# An antibody Fv against the toxin HicA

A methionine in a loop of HicA, a toxin from Dehalococcoides, touches both chains of the starting antibody. To one side lie strands bearing two neighboring arginines, and to the other a helical surface of mixed charge.

Target: MSIEKLINQIKANPNKVTEADCDKLLIASGYELRRSAGSHKVYHKANSMPITIISPKSSKYVRPEYVERMTKMLKLGE

Starting Fv: VH: QVKLVESGGGVVQPGRSLRLSCEASGFTFSDYLMHWVRQAPGKGLEWVAVIDDDGRYTYYADSVKGRFTISRDNSKNTVFMQMDSLRAEDTAVYYCHRSPPDDPMIFDYWGQGTLVTVSS VL: DIQMTQSPSTLSASVGDRVTITCRASQSISSFLAWYQQKAGKAPKLLIYKASTLQSGVPSRFSGSGSETDFTLTISSLQPDDVATYYCQQYFDGPPTFGQGTKVEIK

A model of the two together, with the target as the first chain:
Amino acid sequence: MSIEKLINQIKANPNKVTEADCDKLLIASGYELRRSAGSHKVYHKANSMPITIISPKSSKYVRPEYVERMTKMLKLGE
Amino acid sequence: QVKLVESGGGVVQPGRSLRLSCEASGFTFSDYLMHWVRQAPGKGLEWVAVIDDDGRYTYYADSVKGRFTISRDNSKNTVFMQMDSLRAEDTAVYYCHRSPPDDPMIFDYWGQGTLVTVSS
Amino acid sequence: DIQMTQSPSTLSASVGDRVTITCRASQSISSFLAWYQQKAGKAPKLLIYKASTLQSGVPSRFSGSGSETDFTLTISSLQPDDVATYYCQQYFDGPPTFGQGTKVEIK
């Protein structure tokens, strides 16, 4: 799946976004995964604020507010 | 007990430099992002800079970018801020703080602060 | 950058009063808002994060509510120990930004 198609899929349904979707997008955007503990993953990039994604243990989907923050920080809705 | 102790503040003339230090204890320092936040006398809070856990990634407020440099030495449990080309508007109490591991933009523990005064 | 606006700037109330402080964001920040208490001559202390989650060790008379752009910190029964300046802070996007503060005093 191209990054453009992944972006469109994420924007269309932020309630059905997996950690793998976020990881692929963040890595393509130049972020590096620096921290993974339990339900939390923290990504870093030079000259940028770090980005956190969180998914509950009982769900394959990232909590939608963290998807919203990620897409805003990556400027994908502009 | 988490403890953060800032030092290196003082009175300097505009255009001069200062180096701030913040010594940490009571937690695994190398696991935490560290920040500087400042508060001008009688004013509110302004975030200044962040450095990641191993010092590889940094980010600065626009007001200080190019003049201030955040760094850390994990062997000494210390975060630093080199402040060059100081201006009167940099006069503030400077706090170091750590972020919790699960959200790097919340400030759960703060030091006591160190005062920097820039005046002619 | 996201601007945070607090009201009121200063609030005087009696011991036992219910106190309400508001914070408005210039754009939606979802629920990524924190509240801090700063007593005179001291560093700030985290009270509430994620708009409504009470930090460990904070008295239960403090509560937070709101989402998107409009947020409220409430002290259900003001105590002398609550005399302080209160700051909201967004951590949704860009550099973290703070409200200008609300000073709470006792009459």

Every structure and binding effect here comes from computation, not measurement. Antibody residues carry H: or L: for the heavy or light chain and are numbered sequentially along each; target residues have no prefix. Each trial starts from the best design so far and makes two substitutions, whose separate effects can only be inferred.

## Around the methionine loop

Q: Trial 1 substitutes L to I at position H:33 and Y to F at position L:91. H:L33 packs against H44 and P50, while L:Y91 hydrogen-bonds to R69 through its backbone. What happens?

A: The modelled interface improves, and both substitutions are kept. The new residues make the same contacts, and a backbone bond needs no tyrosine hydroxyl. Elsewhere, L:E68 no longer lies near the target's E68, which may ease repulsion, but the contacts otherwise leave the gain unexplained.

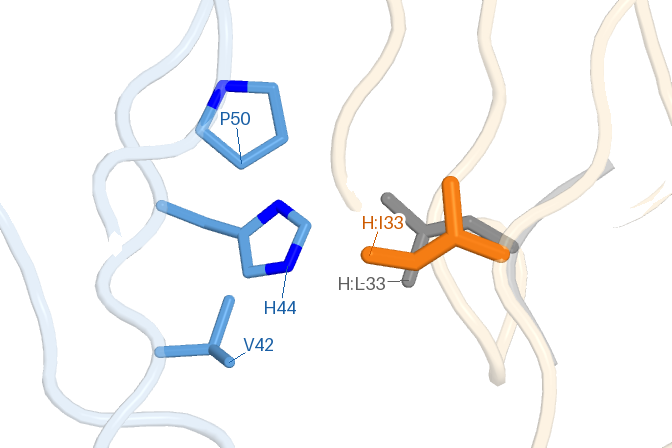
L to I at position H:33 near V42, H44 and P50, with the old side chain gray, the new one orange and target residues blue. In every panel, a dashed line is a polar contact in that particular model; only those that persist from model to model count as bonds in the text.

Q: Trial 2 makes D to L at position H:102, which rests on H40, and G to R at position L:94, which grazes M49 and M73. How does it fare?

A: The pair is predicted to be neutral and is not kept. H:L102 adds contacts with R35 and A37 and a backbone hydrogen bond to T52. L:R94 packs on M49 and bonds to the M73 backbone. Its positive charge near K75, and a lost salt bridge between H:D103 and R69, may cancel those gains.

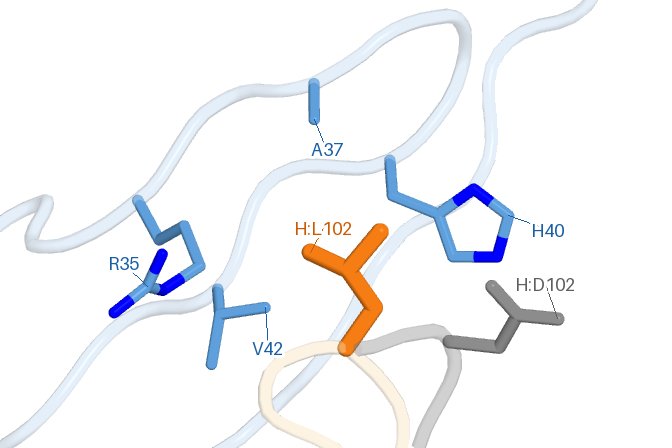
D to L at position H:102, with R35, A37, H40 and V42.

Q: Trial 3 makes F to L at position L:91, whose backbone bonds to R69, and G to N at position L:94, still only brushing M49 and M73. What is the effect?

A: The predicted effect is positive, so both are carried forward. L:L91 retains the backbone bond. L:N94 hydrogen-bonds to S48 and the M49 backbone and lies against M49, which H:H35 and H:V50 now also touch. A small amide plausibly satisfies the loop's polar groups without bringing arginine's charge.

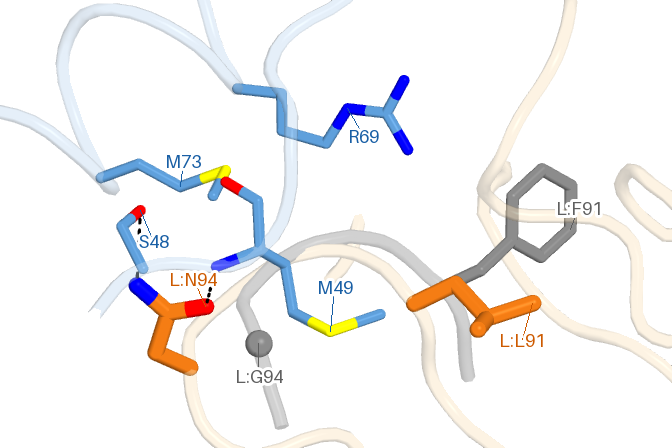
G to N at position L:94 and F to L at position L:91, with S48, M49, R69 and M73.

## The strand and helix flanks

Q: Trial 4 makes Y to R at position H:57 and F to K at position L:32. The tyrosine hydrogen-bonds to E32 and covers H44, K45 and A46; the phenylalanine lies across E65, Y66 and R69. How do the charged replacements do?

A: This design is predicted to bind far worse and is dropped. It cannot be placed reliably on the target, so its contacts are unknown. Losing two broad rings while adding positive charge near R34 and R69 is a likely cause.

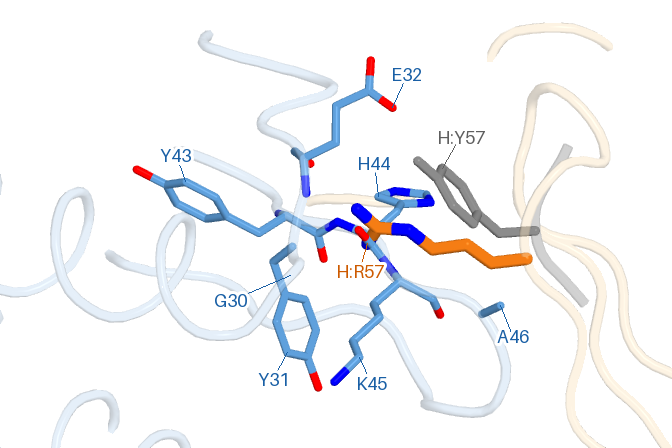
Y to R at position H:57, overlaid on the earlier pose, with E32, H44, K45 and A46 among the target residues.

Q: Trial 5 makes D to E at position H:31 and K to Y at position L:50. H:D31 holds R35 by a salt bridge and a backbone hydrogen bond, and L:K50 hydrogen-bonds to Y66. What follows?

A: The modelled interface deteriorates, and neither is kept. H:E31 preserves only the backbone bond, and L:Y50 hardly reaches Y66. Glutamate has the same charge as aspartate, but its extra length may misplace it.

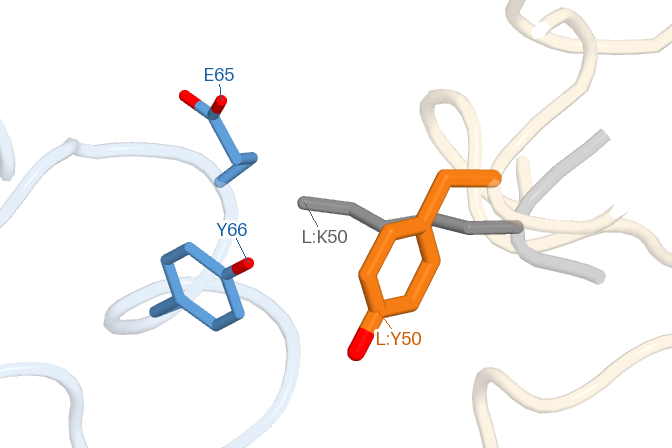
K to Y at position L:50, with E65 and Y66.

Q: Trial 6 pairs I to F at position H:33, against H44, with F to N at position L:32, against E65, Y66 and R69. What is the result?

A: The pair is predicted to be strongly deleterious and is discarded. No trustworthy pose emerges. A ring may crowd H44, and asparagine may be too small to cover the helix.

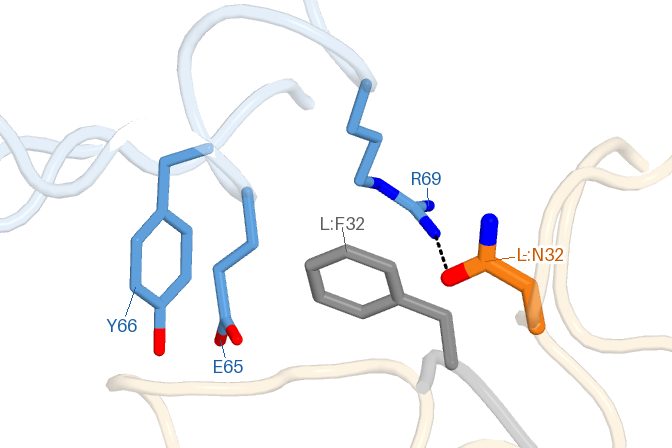
F to N at position L:32, with E65, Y66 and R69.

Q: Trial 7 makes D to N at position H:52, which contacts H44, and F to Y at position L:32, over the same three helix residues. What changes?

A: The predicted effect is negligible, and the best design so far stands. H:N52 still touches H44. L:Y32 packs on E65 and R69 and bonds to the E65 backbone, though L:K50 loses its bond to Y66. Together with trials 4 and 6, this suggests the helix favors a ring here.

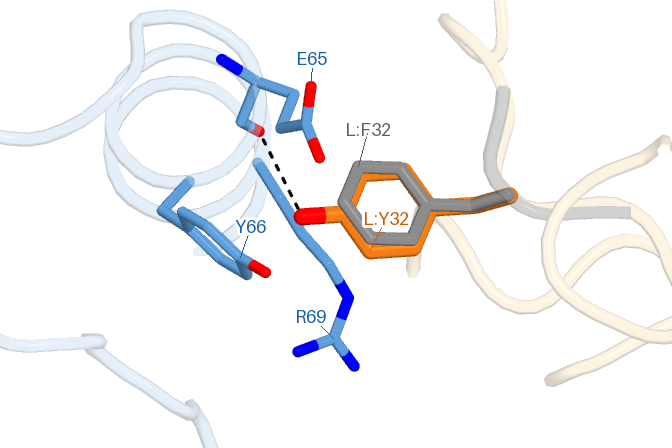
F to Y at position L:32, with E65, Y66 and R69.

## CDR-H2 and the CDR3 loops

Q: Trial 8 makes R to Q at position H:56 and D to Q at position L:93. H:R56 forms a salt bridge with E32 but sits near the like-charged R34; L:D93 rests on K72. What does removing both charges do?

A: The predicted effect is strongly negative, and the pair is dropped. The antibody shifts, the glutamines only skim N47 and K72, and H:H35 and H:W47 leave M49. The E32 bridge may help fix the pose, outweighing any repulsion from R34.

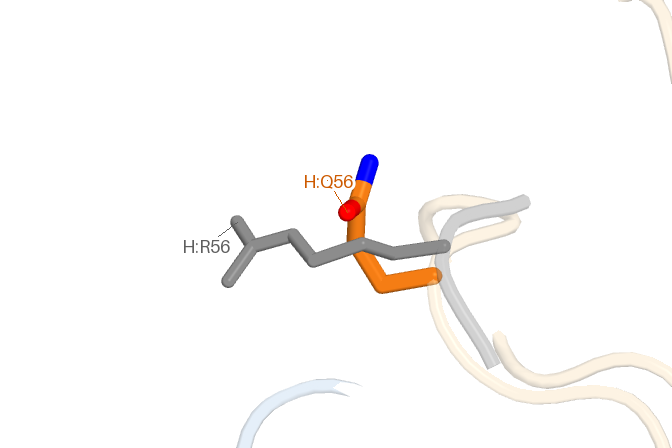
R to Q at position H:56, with the old binder overlaid on the new pose and no target residue near enough to draw.

Q: Trial 9 makes Y to T at position H:59, which spans N47, S48 and M49, and N to T at position L:94, which bonds to S48 and the M49 backbone. How do two threonines fare?

A: The modelled interface deteriorates sharply, so neither stays. H:T59 gains a bond to the S48 backbone but loses M49. L:T94 touches M49 without either hydrogen bond. Both are probably too short to enclose the loop as before.

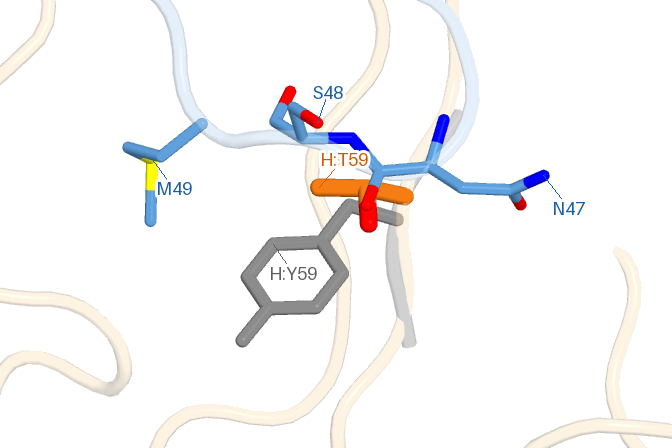
Y to T at position H:59, with N47, S48 and M49.

Q: Trial 10 makes D to F at position H:54, a salt-bridge partner of R34, and Y to E at position H:57, the ring over E32, H44, K45 and A46. What is the outcome?

A: The design is predicted to bind much worse and is set aside. H:F54 packs on R34, and H:E57 takes over the salt bridge but loses E32 and H44. A relocated charge pair apparently cannot replace the tyrosine's broad coverage.

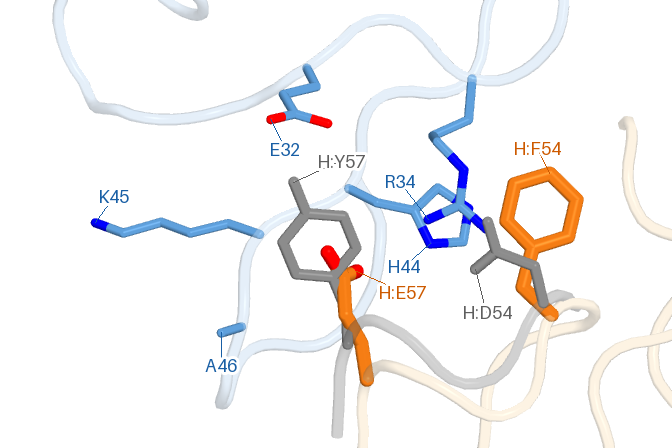
Y to E at position H:57 and D to F at position H:54, with E32, R34, H44, K45 and A46.

Q: Trial 11 makes D to Q at position H:103, faintly touching H40 and T52, and P to R at position H:104, seated on V42 and P50. What happens?

A: The pair is predicted to be severely deleterious and is not kept. The pose moves, and contacts with H44 and M49 are lost. H:Q103 only grazes T52 and Y66, and H:R104 only grazes R69. Proline probably both shapes CDR-H3 and suits this nonpolar patch better than a long cation.

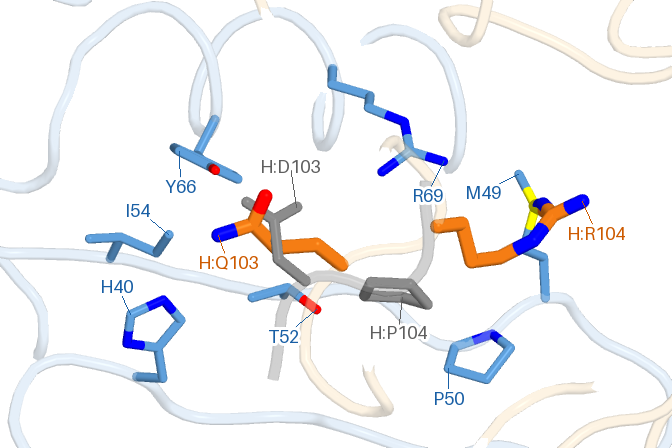
P to R at position H:104 and D to Q at position H:103, with the old binder overlaid on the new pose near P50, T52, Y66 and R69.

Q: Trial 12 makes Y to H at position H:59, along N47, S48 and M49, and D to I at position L:93, against K72. How does this compare?

A: The predicted effect is strongly negative, and both are dropped. L:I93 still meets K72, but H:H59 has no stable contact. H:H35 and H:W47 lose M49, and the H:R56 salt bridge breaks. As in trial 9, a residue smaller than tyrosine seems to support the loop poorly.

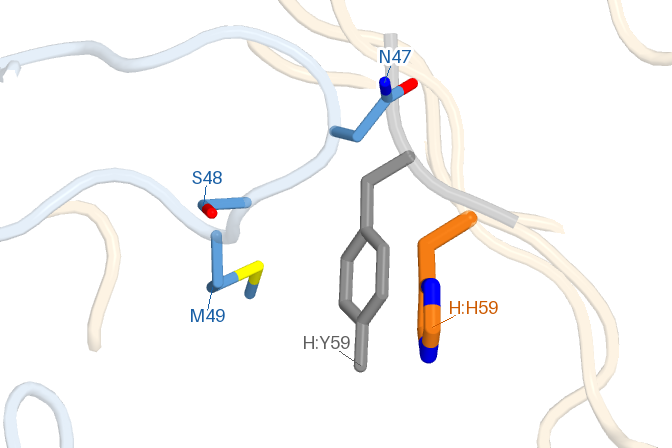
Y to H at position H:59, with N47, S48 and M49.

## The strand face

Q: Trial 13 makes D to N at position H:54, salt-bridged to R34, and P to W at position H:101, which touches R35. What results?

A: The pair is predicted to be beneficial and is carried forward. H:N54 hydrogen-bonds to R34, while H:W101 spreads across R35, S36, A37 and V42. The H:S30 backbone also bonds to R35. The broad indole likely covers enough strand surface to offset contacts lost elsewhere with M49 and V42.

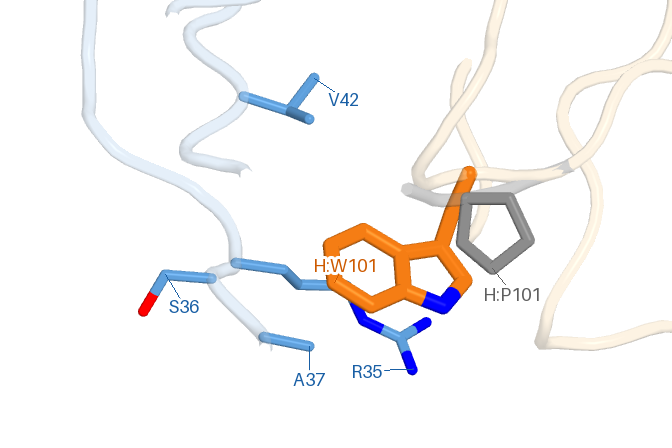
P to W at position H:101, with R35, S36, A37 and V42.

Q: Trial 14 makes I to V at position H:33, against H44, and R to G at position H:56, paired with E32. What does trimming both do?

A: This design is predicted to bind worse and is not adopted. Neither new residue keeps a lasting contact, and the antibody shifts. Valine may fall short of H44, and the shift echoes trial 8, which also removed H:R56.

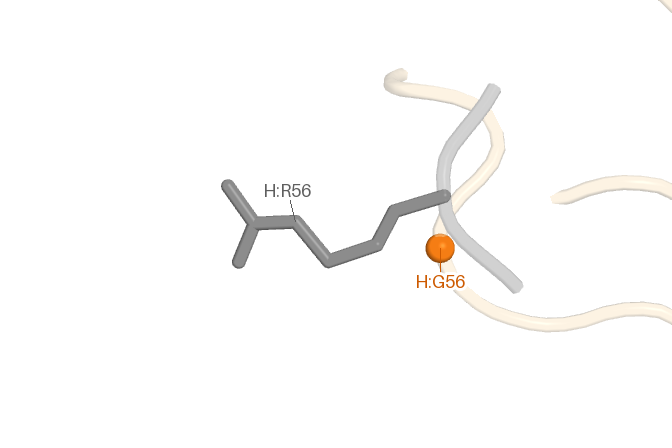
R to G at position H:56, with the old binder overlaid on the new pose and no target residue within drawing range.

Q: Trial 15 makes Y to F at position H:57, which bonds to E32 and now also covers R34, and F to R at position L:92, which lies on E68, R69 and K72. What is the effect?

A: The modelled interface deteriorates, and both are dropped. H:F57 retains most packing but loses A46 and, lacking a hydroxyl, the E32 bond. L:R92 gains a backbone bond to R69 but loses E68, and its charge probably sits poorly beside R69 and K72.

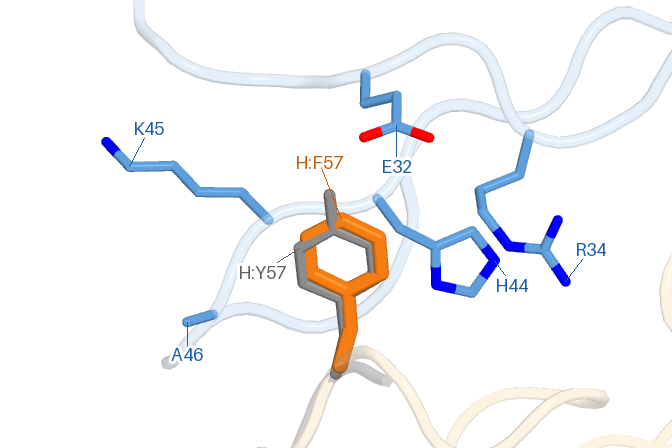
Y to F at position H:57, with E32, R34, H44, K45 and A46.

## What HicA wants from a binder

The best design overall comes from trial 13 and is predicted to bind far better than the start, with a confidently modelled interface. It carries H:I33, H:N54, H:W101, L:L91 and L:N94.

Final Fv: VH: QVKLVESGGGVVQPGRSLRLSCEASGFTFSDYIMHWVRQAPGKGLEWVAVIDDNGRYTYYADSVKGRFTISRDNSKNTVFMQMDSLRAEDTAVYYCHRSPWDDPMIFDYWGQGTLVTVSS VL: DIQMTQSPSTLSASVGDRVTITCRASQSISSFLAWYQQKAGKAPKLLIYKASTLQSGVPSRFSGSGSETDFTLTISSLQPDDVATYYCQQLFDNPPTFGQGTKVEIK

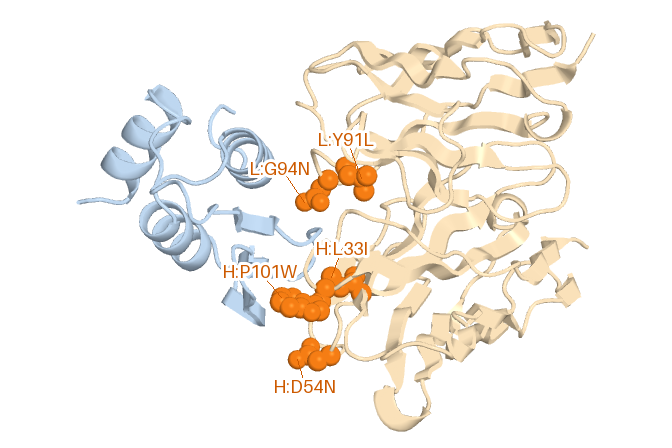
The final complex, with the target pale blue, the binder pale orange and side chains that differ from the start as orange spheres.

On the strands, the predictions favor aspartates at H:31, H:52 and H:53 facing R34 and R35, though amides are tolerated at H:52 and H:54. They favor H:R56 and H:Y57 engaging E32, a mid-sized aliphatic residue at H:33 against H44, and a broad ring at H:101.

At the loop, they favor enclosing M49, with H:Y59 alongside, a small amide at L:94 for hydrogen bonds, and H:P104 against P50. On the helix, they favor aromatic rings at L:32 and L:92, with L:D93 by K72 and K75.

The predictions argue against shrinking these rings or replacing them with charges, removing the E32 partners, and adding positive charge near R34, R69, K72 or K75.